# Mutating a minibinder against a pyridoxamine 5'-phosphate oxidase domain protein

The target is the pyridoxamine 5'-phosphate oxidase N-terminal domain-containing protein from Bacteria candidate phyla.

Target sequence: MALNKSEITKLLSKEQLVYIATVKQNGNPHIAPIWFVYHQGKIYFETDKTTVKFGNIKRHNRIALCFSGKPGYIIEGSVEWWVEKEAPVPFRKLLWEKYGKDMDDSYITEKTYIFEVIPEKEMSWHYAPGWD

Starting binder sequence: SFKPSLAEMRAILVMTQDDDDSVDVQIAKAEAAVAAKKAAGDGDDGDEELDDLQDYLEALLEMREAYRLIDAIDEEGAKKLVIRFLR

A model of the two together, with the target as the first chain:
Amino acid sequence: MALNKSEITKLLSKEQLVYIATVKQNGNPHIAPIWFVYHQGKIYFETDKTTVKFGNIKRHNRIALCFSGKPGYIIEGSVEWWVEKEAPVPFRKLLWEKYGKDMDDSYITEKTYIFEVIPEKEMSWHYAPGWD
Amino acid sequence: SFKPSLAEMRAILVMTQDDDDSVDVQIAKAEAAVAAKKAAGDGDDGDEELDDLQDYLEALLEMREAYRLIDAIDEEGAKKLVIRFLR
Repeated sequence: MALNKSEITKLLSKEQLVYIATVKQNGNPHIAPIWFVYHQGKIYFETDKTTVKFGNIKRHNRIALCFSGKPGYIIEGSVEWWVEKEAPVPFRKLLWEKYGKDMDDSYITEKTYIFEVIPEKEMSWHYAPGWD
Repeated sequence: SFKPSLAEMRAILVMTQDDDDSVDVQIAKAEAAVAAKKAAGDGDDGDEELDDLQDYLEALLEMREAYRLIDAIDEEGAKKLVIRFLR
């Protein structure tokens, strides 16, 4: 049974990590955990231009996101990205509001890009025995 | 809350930088590429391609250092280290 918008919002406000899948140059999958924010119905994340995942995305703009908690949520799609000052949201503020206790001033740098997830396929389900 | 075990923190570091080559091989290739760029550019510090390559090499060296440190530091330090690679 799929999640409604309220259930998705609650899940994404609570979850601390998402696993992002990207495609390596040789066609093999790459998966890594990342931080993310959920703002006005959209998922944003950041990574530095020097990361494996950024290189993968630049070569082949396809991703999947897996939220491994309960309830389940998977997104497949693509991304659009910007340097911080050109991003469509105040990403530094949003990140600080969610993670500020675990975050310091050096987390976002001039190497950092802000990504917006563009969903093409979404899947969601409940795990709980009571069918929450 | 984000409370990974030490083993999970090590796994996060491995997953984040996993690529076709080991980190040591990636560093060696990046060092060679920097050296080649410097020889061709005759010390041009304004070269954006050289700057990007040096940034990439620096990130690889930080990753290798994180691998060395993760088993030697306490859990609080390990958490702070791992968080730097969730980006």

All structures and binding outcomes here are computed predictions, and none comes from an assay.

## 1. Candidate D19E

When D19E is modeled, the complex with the target is essentially unaffected. The mutation lengthens an acidic side chain in a binder loop while keeping its charge. Neither version can be placed reliably on the target, so there are no contacts to compare. The starting design remains the baseline.

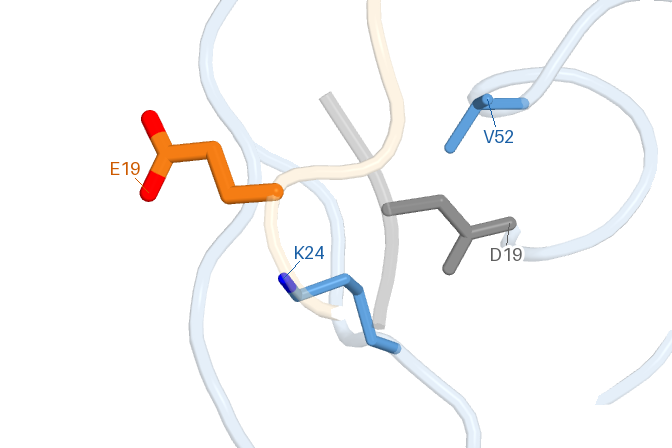
Close-up of D19E, with the old side chain in gray, the new one in orange, and target residues K24 and V52 in blue. Only one of the repeated predictions is pictured each time, with dashes for its possible hydrogen bonds; the text follows the consensus of the predictions, so the two can differ.

## 2. Candidate A11M

Under A11M, the predicted affinity of the binder moves upward. The binder now takes up a definite position, in which M11, in helix 1, only grazes target Y19. Methionine offers more nonpolar surface and reach than alanine, but so light a contact does not explain the gain well. This candidate becomes the baseline.

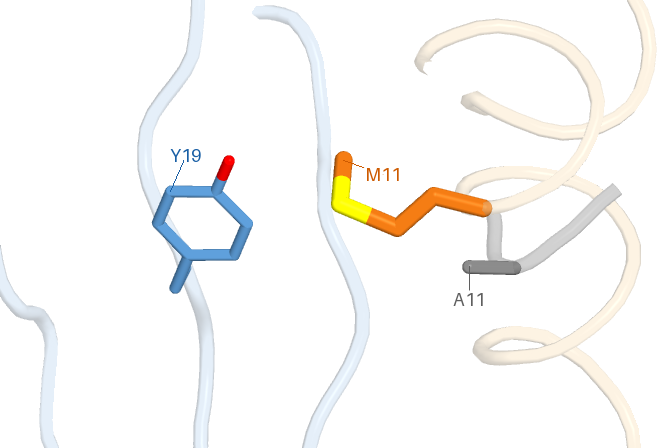
Close-up of A11M with target Y19.

## 3. Candidate D52W

The computed verdict on D52W is greatly improved binding. In the baseline, D52 of binder helix 3 forms salt bridges with target K49 and K111. Tryptophan gives these up, hydrogen bonding instead to the K49 backbone and resting against target T50. Its binder neighbors join in: D55 pairs with the charge of K49 and lies against K111, while Y56 meets T50.

The large indole ring, with its NH donor, probably seats the helix better on this target loop, with D55 taking over the pairing with lysine. D52W joins A11M in the baseline.

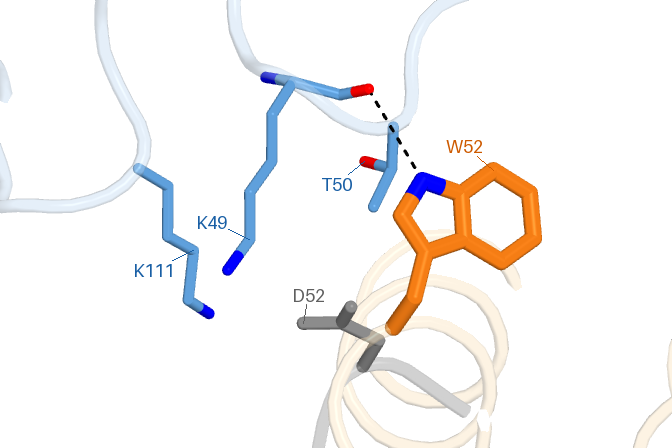
Close-up of D52W with target K49, T50 and K111.

## 4. Candidate M15F

The binder carrying M15F is predicted to underperform the baseline by a wide margin. M15, in binder helix 1, nestles among target Y19, I31, A32 and P33, and its backbone hydrogen bonds to target H30. Phenylalanine still reaches Y19, I31 and P33 but loses A32 and the hydrogen bond. Both side chains are hydrophobic, so shape is the likely issue: a rigid ring may not settle where a flexible chain can. M15 stays.

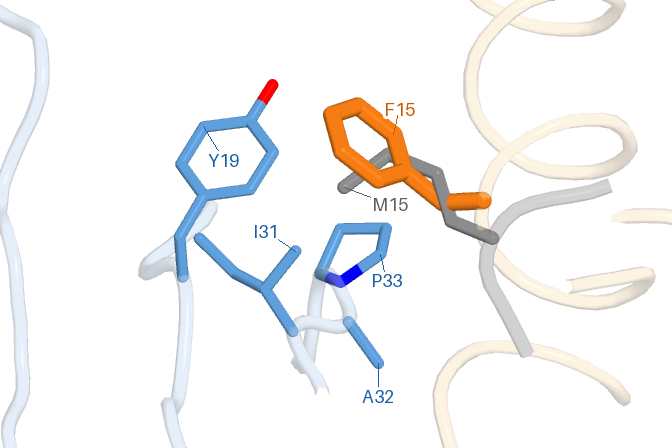
Close-up of M15F with target Y19, I31, A32 and P33.

## 5. Candidate L86F

The modeled affinity of the L86F variant, set against the baseline, comes out far behind. L86, in binder helix 4, fits against a hydrophobic patch formed by target L17, P33, I34 and W35, and shares a main-chain hydrogen bond with W35. With phenylalanine, no dependable binding arrangement emerges. The ring may be too bulky for a spot where the backbones approach so closely. The baseline keeps L86.

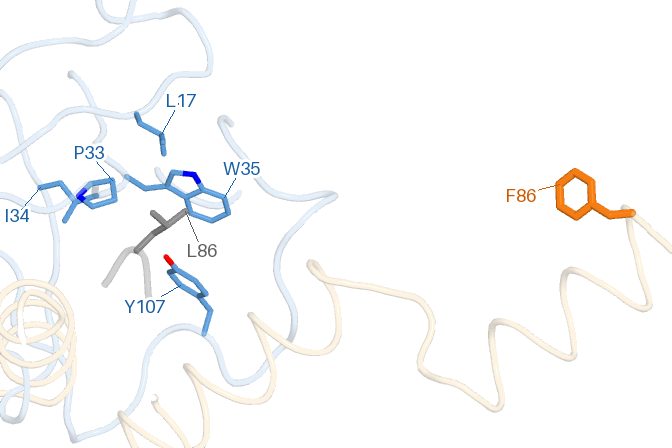
L86F laid onto the baseline's pose, with target L17, P33, I34, W35 and Y107.

## 6. Candidate I83E

Adding I83E to the binder is expected to make binding much weaker. I83 lies about a turn before L86 in binder helix 4 and presses against target W35, M103 and Y107. The glutamate variant has no well-defined position on the target. A plausible reason is that a carboxylate is costly to take out of water, and these largely nonpolar partners offer little in return. The mutation is dropped.

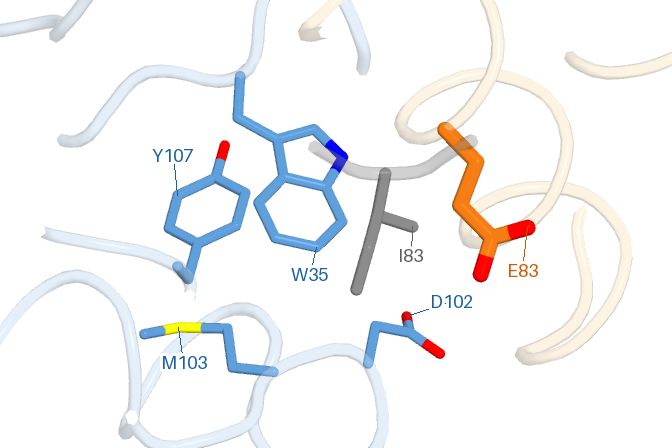
Close-up of I83E with target W35, D102, M103 and Y107.

## 7. Candidate V14A, T16S, E76K

When V14A, T16S and E76K are modeled together, the complex with the target is stabilized. Binder positions 14, in helix 1, and 76, in helix 4, make no lasting contact with the target before or after. Binder T16, also in helix 1, brushes target H30, A32, P33 and V52, whereas the smaller serine brushes only V52. Elsewhere, the backbone of binder I83 loses a hydrogen bond to target Y107.

These contacts do not account for the gain, and no single mutation can be credited. All three are carried into the new baseline.

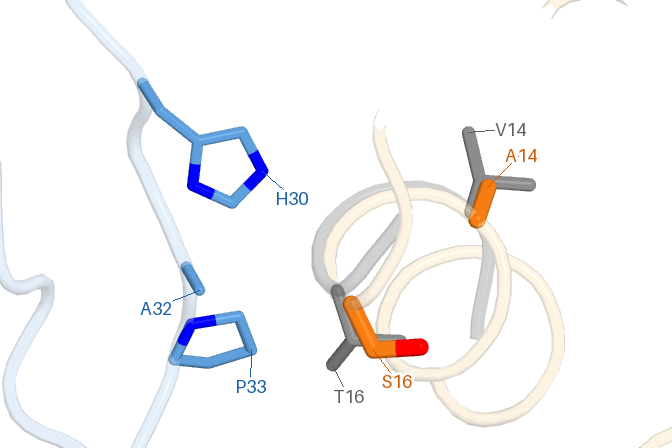
Close-up of T16S and V14A with target H30, A32 and P33.

## 8. Candidate R84P

Under R84P, the computed affinity moves sharply downward. R84, in binder helix 4, hydrogen bonds to target S106, and with proline in its place the binder's position becomes uncertain. Proline cannot supply that side-chain bond. It also lacks the backbone NH that a helix relies on, so it may distort the segment bearing binder I83 and L86. The baseline is unchanged.

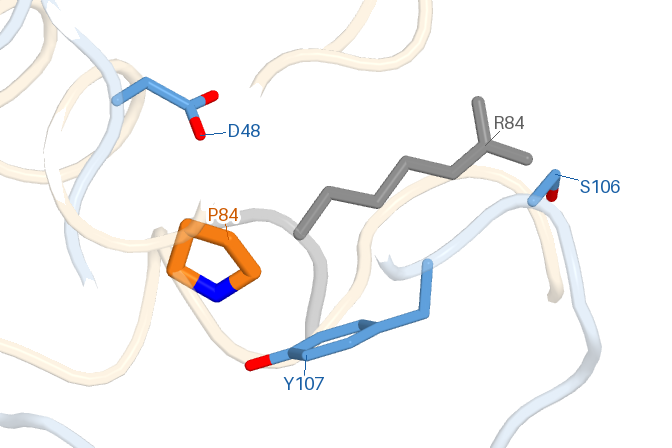
R84P laid onto the baseline's pose, with target D48, S106 and Y107.

## 9. Candidate F2D, K79L, I83E

The predicted verdict on F2D, K79L and I83E together is greatly reduced binding. F2, in the binder's N-terminal loop, lies against target L17, W35 and D102, with a hydrogen bond from its backbone to D102. Aspartate loses these contacts and brings a negative charge near target E15.

In binder helix 4, K79 forms a salt bridge with target D102, while leucine finds no steady partner. E83 retains target W35 and makes a backbone hydrogen bond to Y107, but gives up isoleucine's packing against M103 and Y107. A new salt bridge from binder R84 to target D104 does not rescue the candidate. Lost packing and poorer charge pairing could both contribute, and none of the mutations is kept.

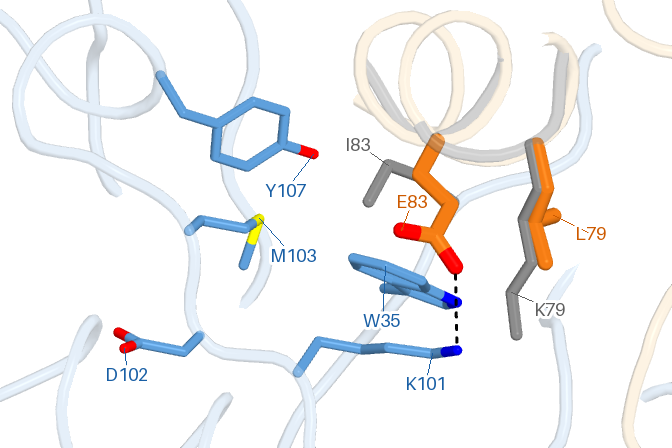
Close-up of I83E and K79L with target W35, K101, D102, M103 and Y107.

## 10. Candidate F2M

With F2M, the binder falls far short of the baseline in predicted binding. Where F2 holds the binder's N-terminal loop against target L17, W35 and D102, methionine yields no trustworthy placement of the binder. This suggests that hydrophobicity alone is insufficient and that the broad, flat ring suits the surface beside W35. F2 is retained.

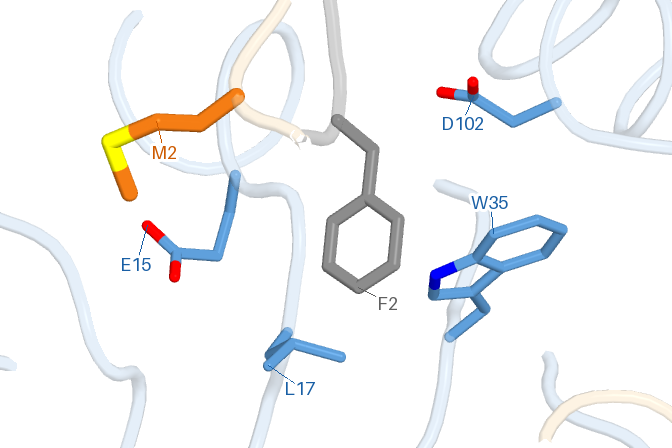
Close-up of F2M with target E15, L17, W35 and D102.

## 11. Candidate K79R

Set against the baseline, the predicted affinity of the K79R variant comes out far behind. Binder K79 both rests on target D102 and pairs with its charge, while arginine only skims it. Farther away, binder Q17 loses its backbone hydrogen bond to target H30, and binder D18 loses its packing against target K24 and H30.

A salt bridge appears between binder D20 and target K24, as does a hydrogen bond from binder R87 to the backbone of target S106. The charge is conserved, so the larger guanidinium group may be shifting the binder into a poorer overall fit. K79 stays.

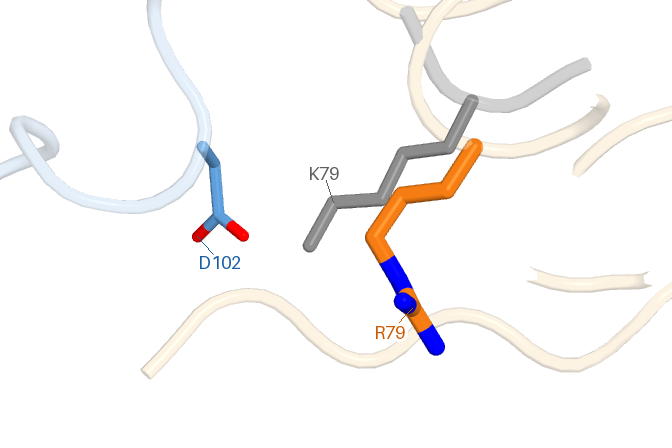
Close-up of K79R with target D102.

## 12. Candidate Q17S, W52D, Y56F

Adding Q17S, W52D and Y56F is predicted to make binding much weaker. Binder loop residue Q17 hydrogen bonds through its backbone to target H30, which serine scarcely reaches. In helix 3, returning to D52 trades tryptophan's packing against target K49 and T50, and its bond to the K49 backbone, for a salt bridge with K49. F56, lacking tyrosine's hydroxyl, loses steady contact with T50.

The salt bridge from binder D55 to K49 also disappears, along with the backbone bond from binder F2 to target D102. Candidate 3 makes W52D a likely contributor, though the effects are not separated here. The baseline stands.

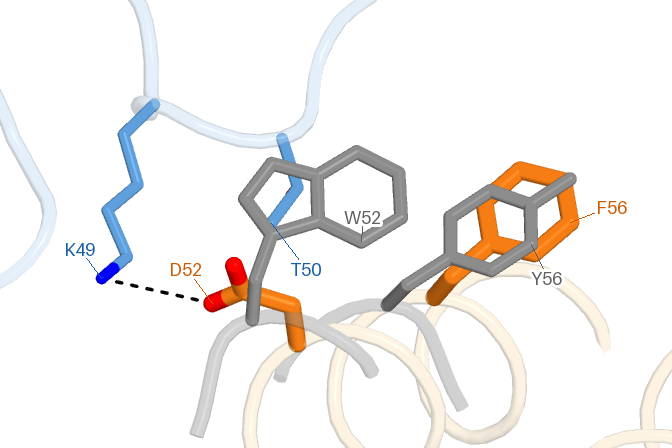
Close-up of W52D and Y56F with target K49 and T50.

## 13. Candidate R87V

When R87V is modeled, the complex is strongly destabilized. R87, the binder's C-terminal residue, stretches along target E46, D48 and Y107, forms a salt bridge with D48 and hydrogen bonds to the Y107 backbone. Its own backbone bonds to target T47 and K53. The valine variant settles into no clear binding mode, probably because a short, uncharged side chain cannot span this acidic patch or complement its charge. R87 is kept.

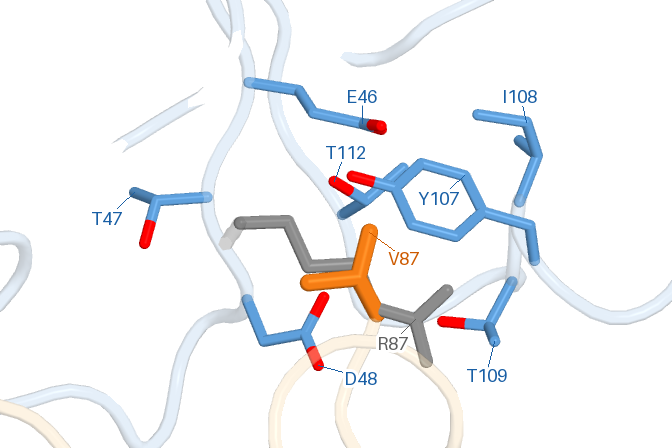
R87V laid onto the baseline's pose, with target residues including E46, T47, D48 and Y107.

## 14. Candidate R84E

Under R84E, the predicted affinity drops steeply. The baseline's hydrogen bond from binder R84 to target S106 gives way to a complex too uncertain to interpret. Glutamate is generally comfortable in a helix, so helix disruption alone is unlikely to explain the losses with both proline and glutamate. Arginine's reach, hydrogen bond donors or positive charge probably matter in their own right. The mutation is not adopted.

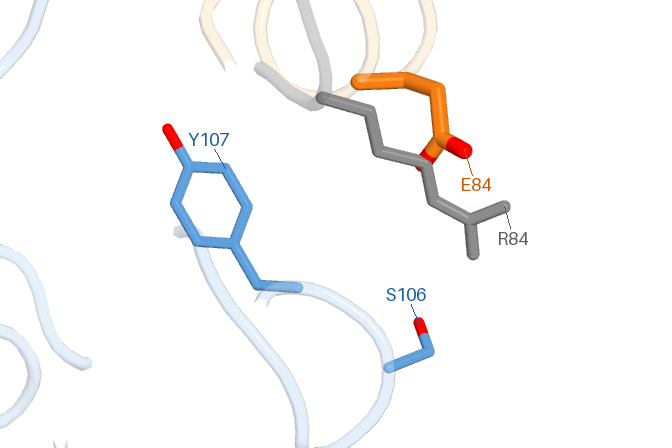
Close-up of R84E with target S106 and Y107.

## 15. Candidate L86A

The computed verdict on L86A is much reduced binding. Alanine removes most of the side chain that the binder sets against target L17, P33, I34 and W35, and the variant finds no reliable seat. Together with L86F, this points to a close requirement for size and shape, with alanine presumably leaving a gap where phenylalanine crowds the site. L86 remains in the baseline.

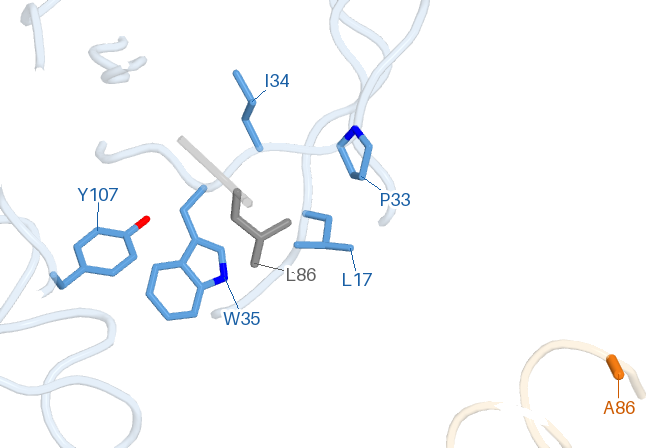
L86A laid onto the baseline's pose, with target L17, P33, I34, W35 and Y107.

## 16. Candidate W52S

The binder carrying W52S is expected to bind far less well than the baseline. Binder W52 covers target K49 and T50 and bonds to the K49 backbone, whereas serine leaves the binding geometry unresolved. Serine can donate a hydrogen bond but, like aspartate, has little of the indole's reach or surface, which likely explains why both fare worse here. W52 stays.

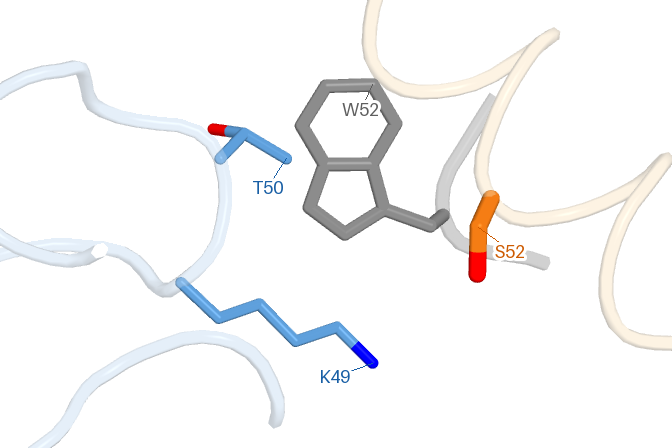
Close-up of W52S with target K49 and T50.

## 17. Candidate M11W, D51Q, D55R

The modeled affinity of the variant with M11W, D51Q and D55R comes out far behind the baseline. Beforehand, binder M11 lightly touches target Y19, and D51 and D55 of helix 3 form salt bridges with target K49, with D55 also lying against it. Afterward, the binder cannot be positioned with confidence.

Neutralizing one acid and reversing the other's charge plausibly turns attraction to K49 into repulsion, although the bulk of W11 may also contribute. None of these mutations is tested alone or carried forward.

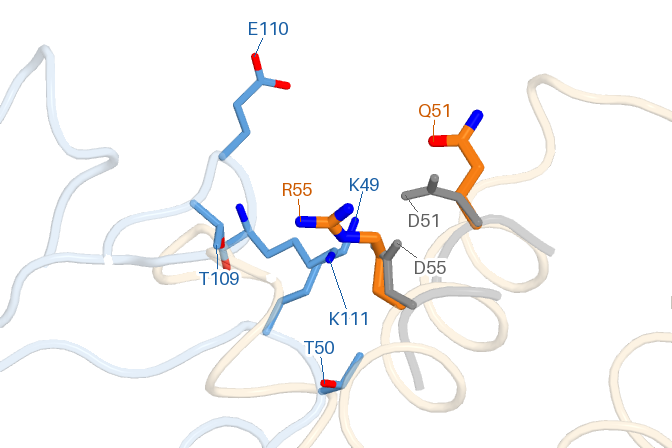
D55R and D51Q laid onto the baseline's pose, with target K49, T50, T109, E110 and K111.

## The resulting design

The best design overall is candidate 7, which carries A11M, V14A, T16S, D52W and E76K. It is predicted to bind far better than the starting design, and its interface is modeled with confidence.

Final binder sequence: SFKPSLAEMRMILAMSQDDDDSVDVQIAKAEAAVAAKKAAGDGDDGDEELDWLQDYLEALLEMREAYRLIDAIDEKGAKKLVIRFLR

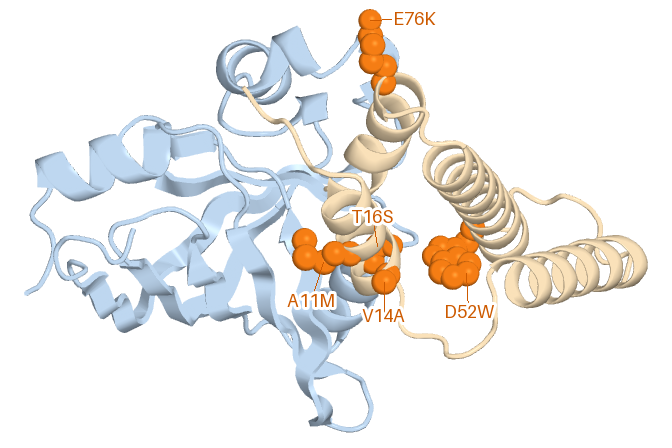
The whole final complex, with the target in pale blue, the binder in pale orange and the side chains that differ from the start as orange spheres.

## What this target wants from a binder

The predictions favor hydrophobic side chains of particular shapes. Around target W35, these are an aromatic ring at binder position 2, isoleucine at 83 and leucine at 86. Near target P33, flexible M15 is preferred, with binder I12 adding packing. At target K49 and T50, the favored residue is tryptophan at binder position 52, supported by Y56.

They also favor complementary polar groups. Binder D51 and D55 pair with target K49, binder K79 with target D102, and binder R87 with target D48, while binder R84 hydrogen bonds to target S106. Binder D18 and E58 pair with target K24 and K111, respectively, though no candidate tests them.

The predictions argue against an acid at binder position 83, small polar residues at 52, proline or glutamate at 84, and a short nonpolar residue at 87. Even conservative mutations need care at this interface: F2M, M15F, K79R and L86F each preserve hydrophobicity or charge, yet each greatly weakens predicted binding.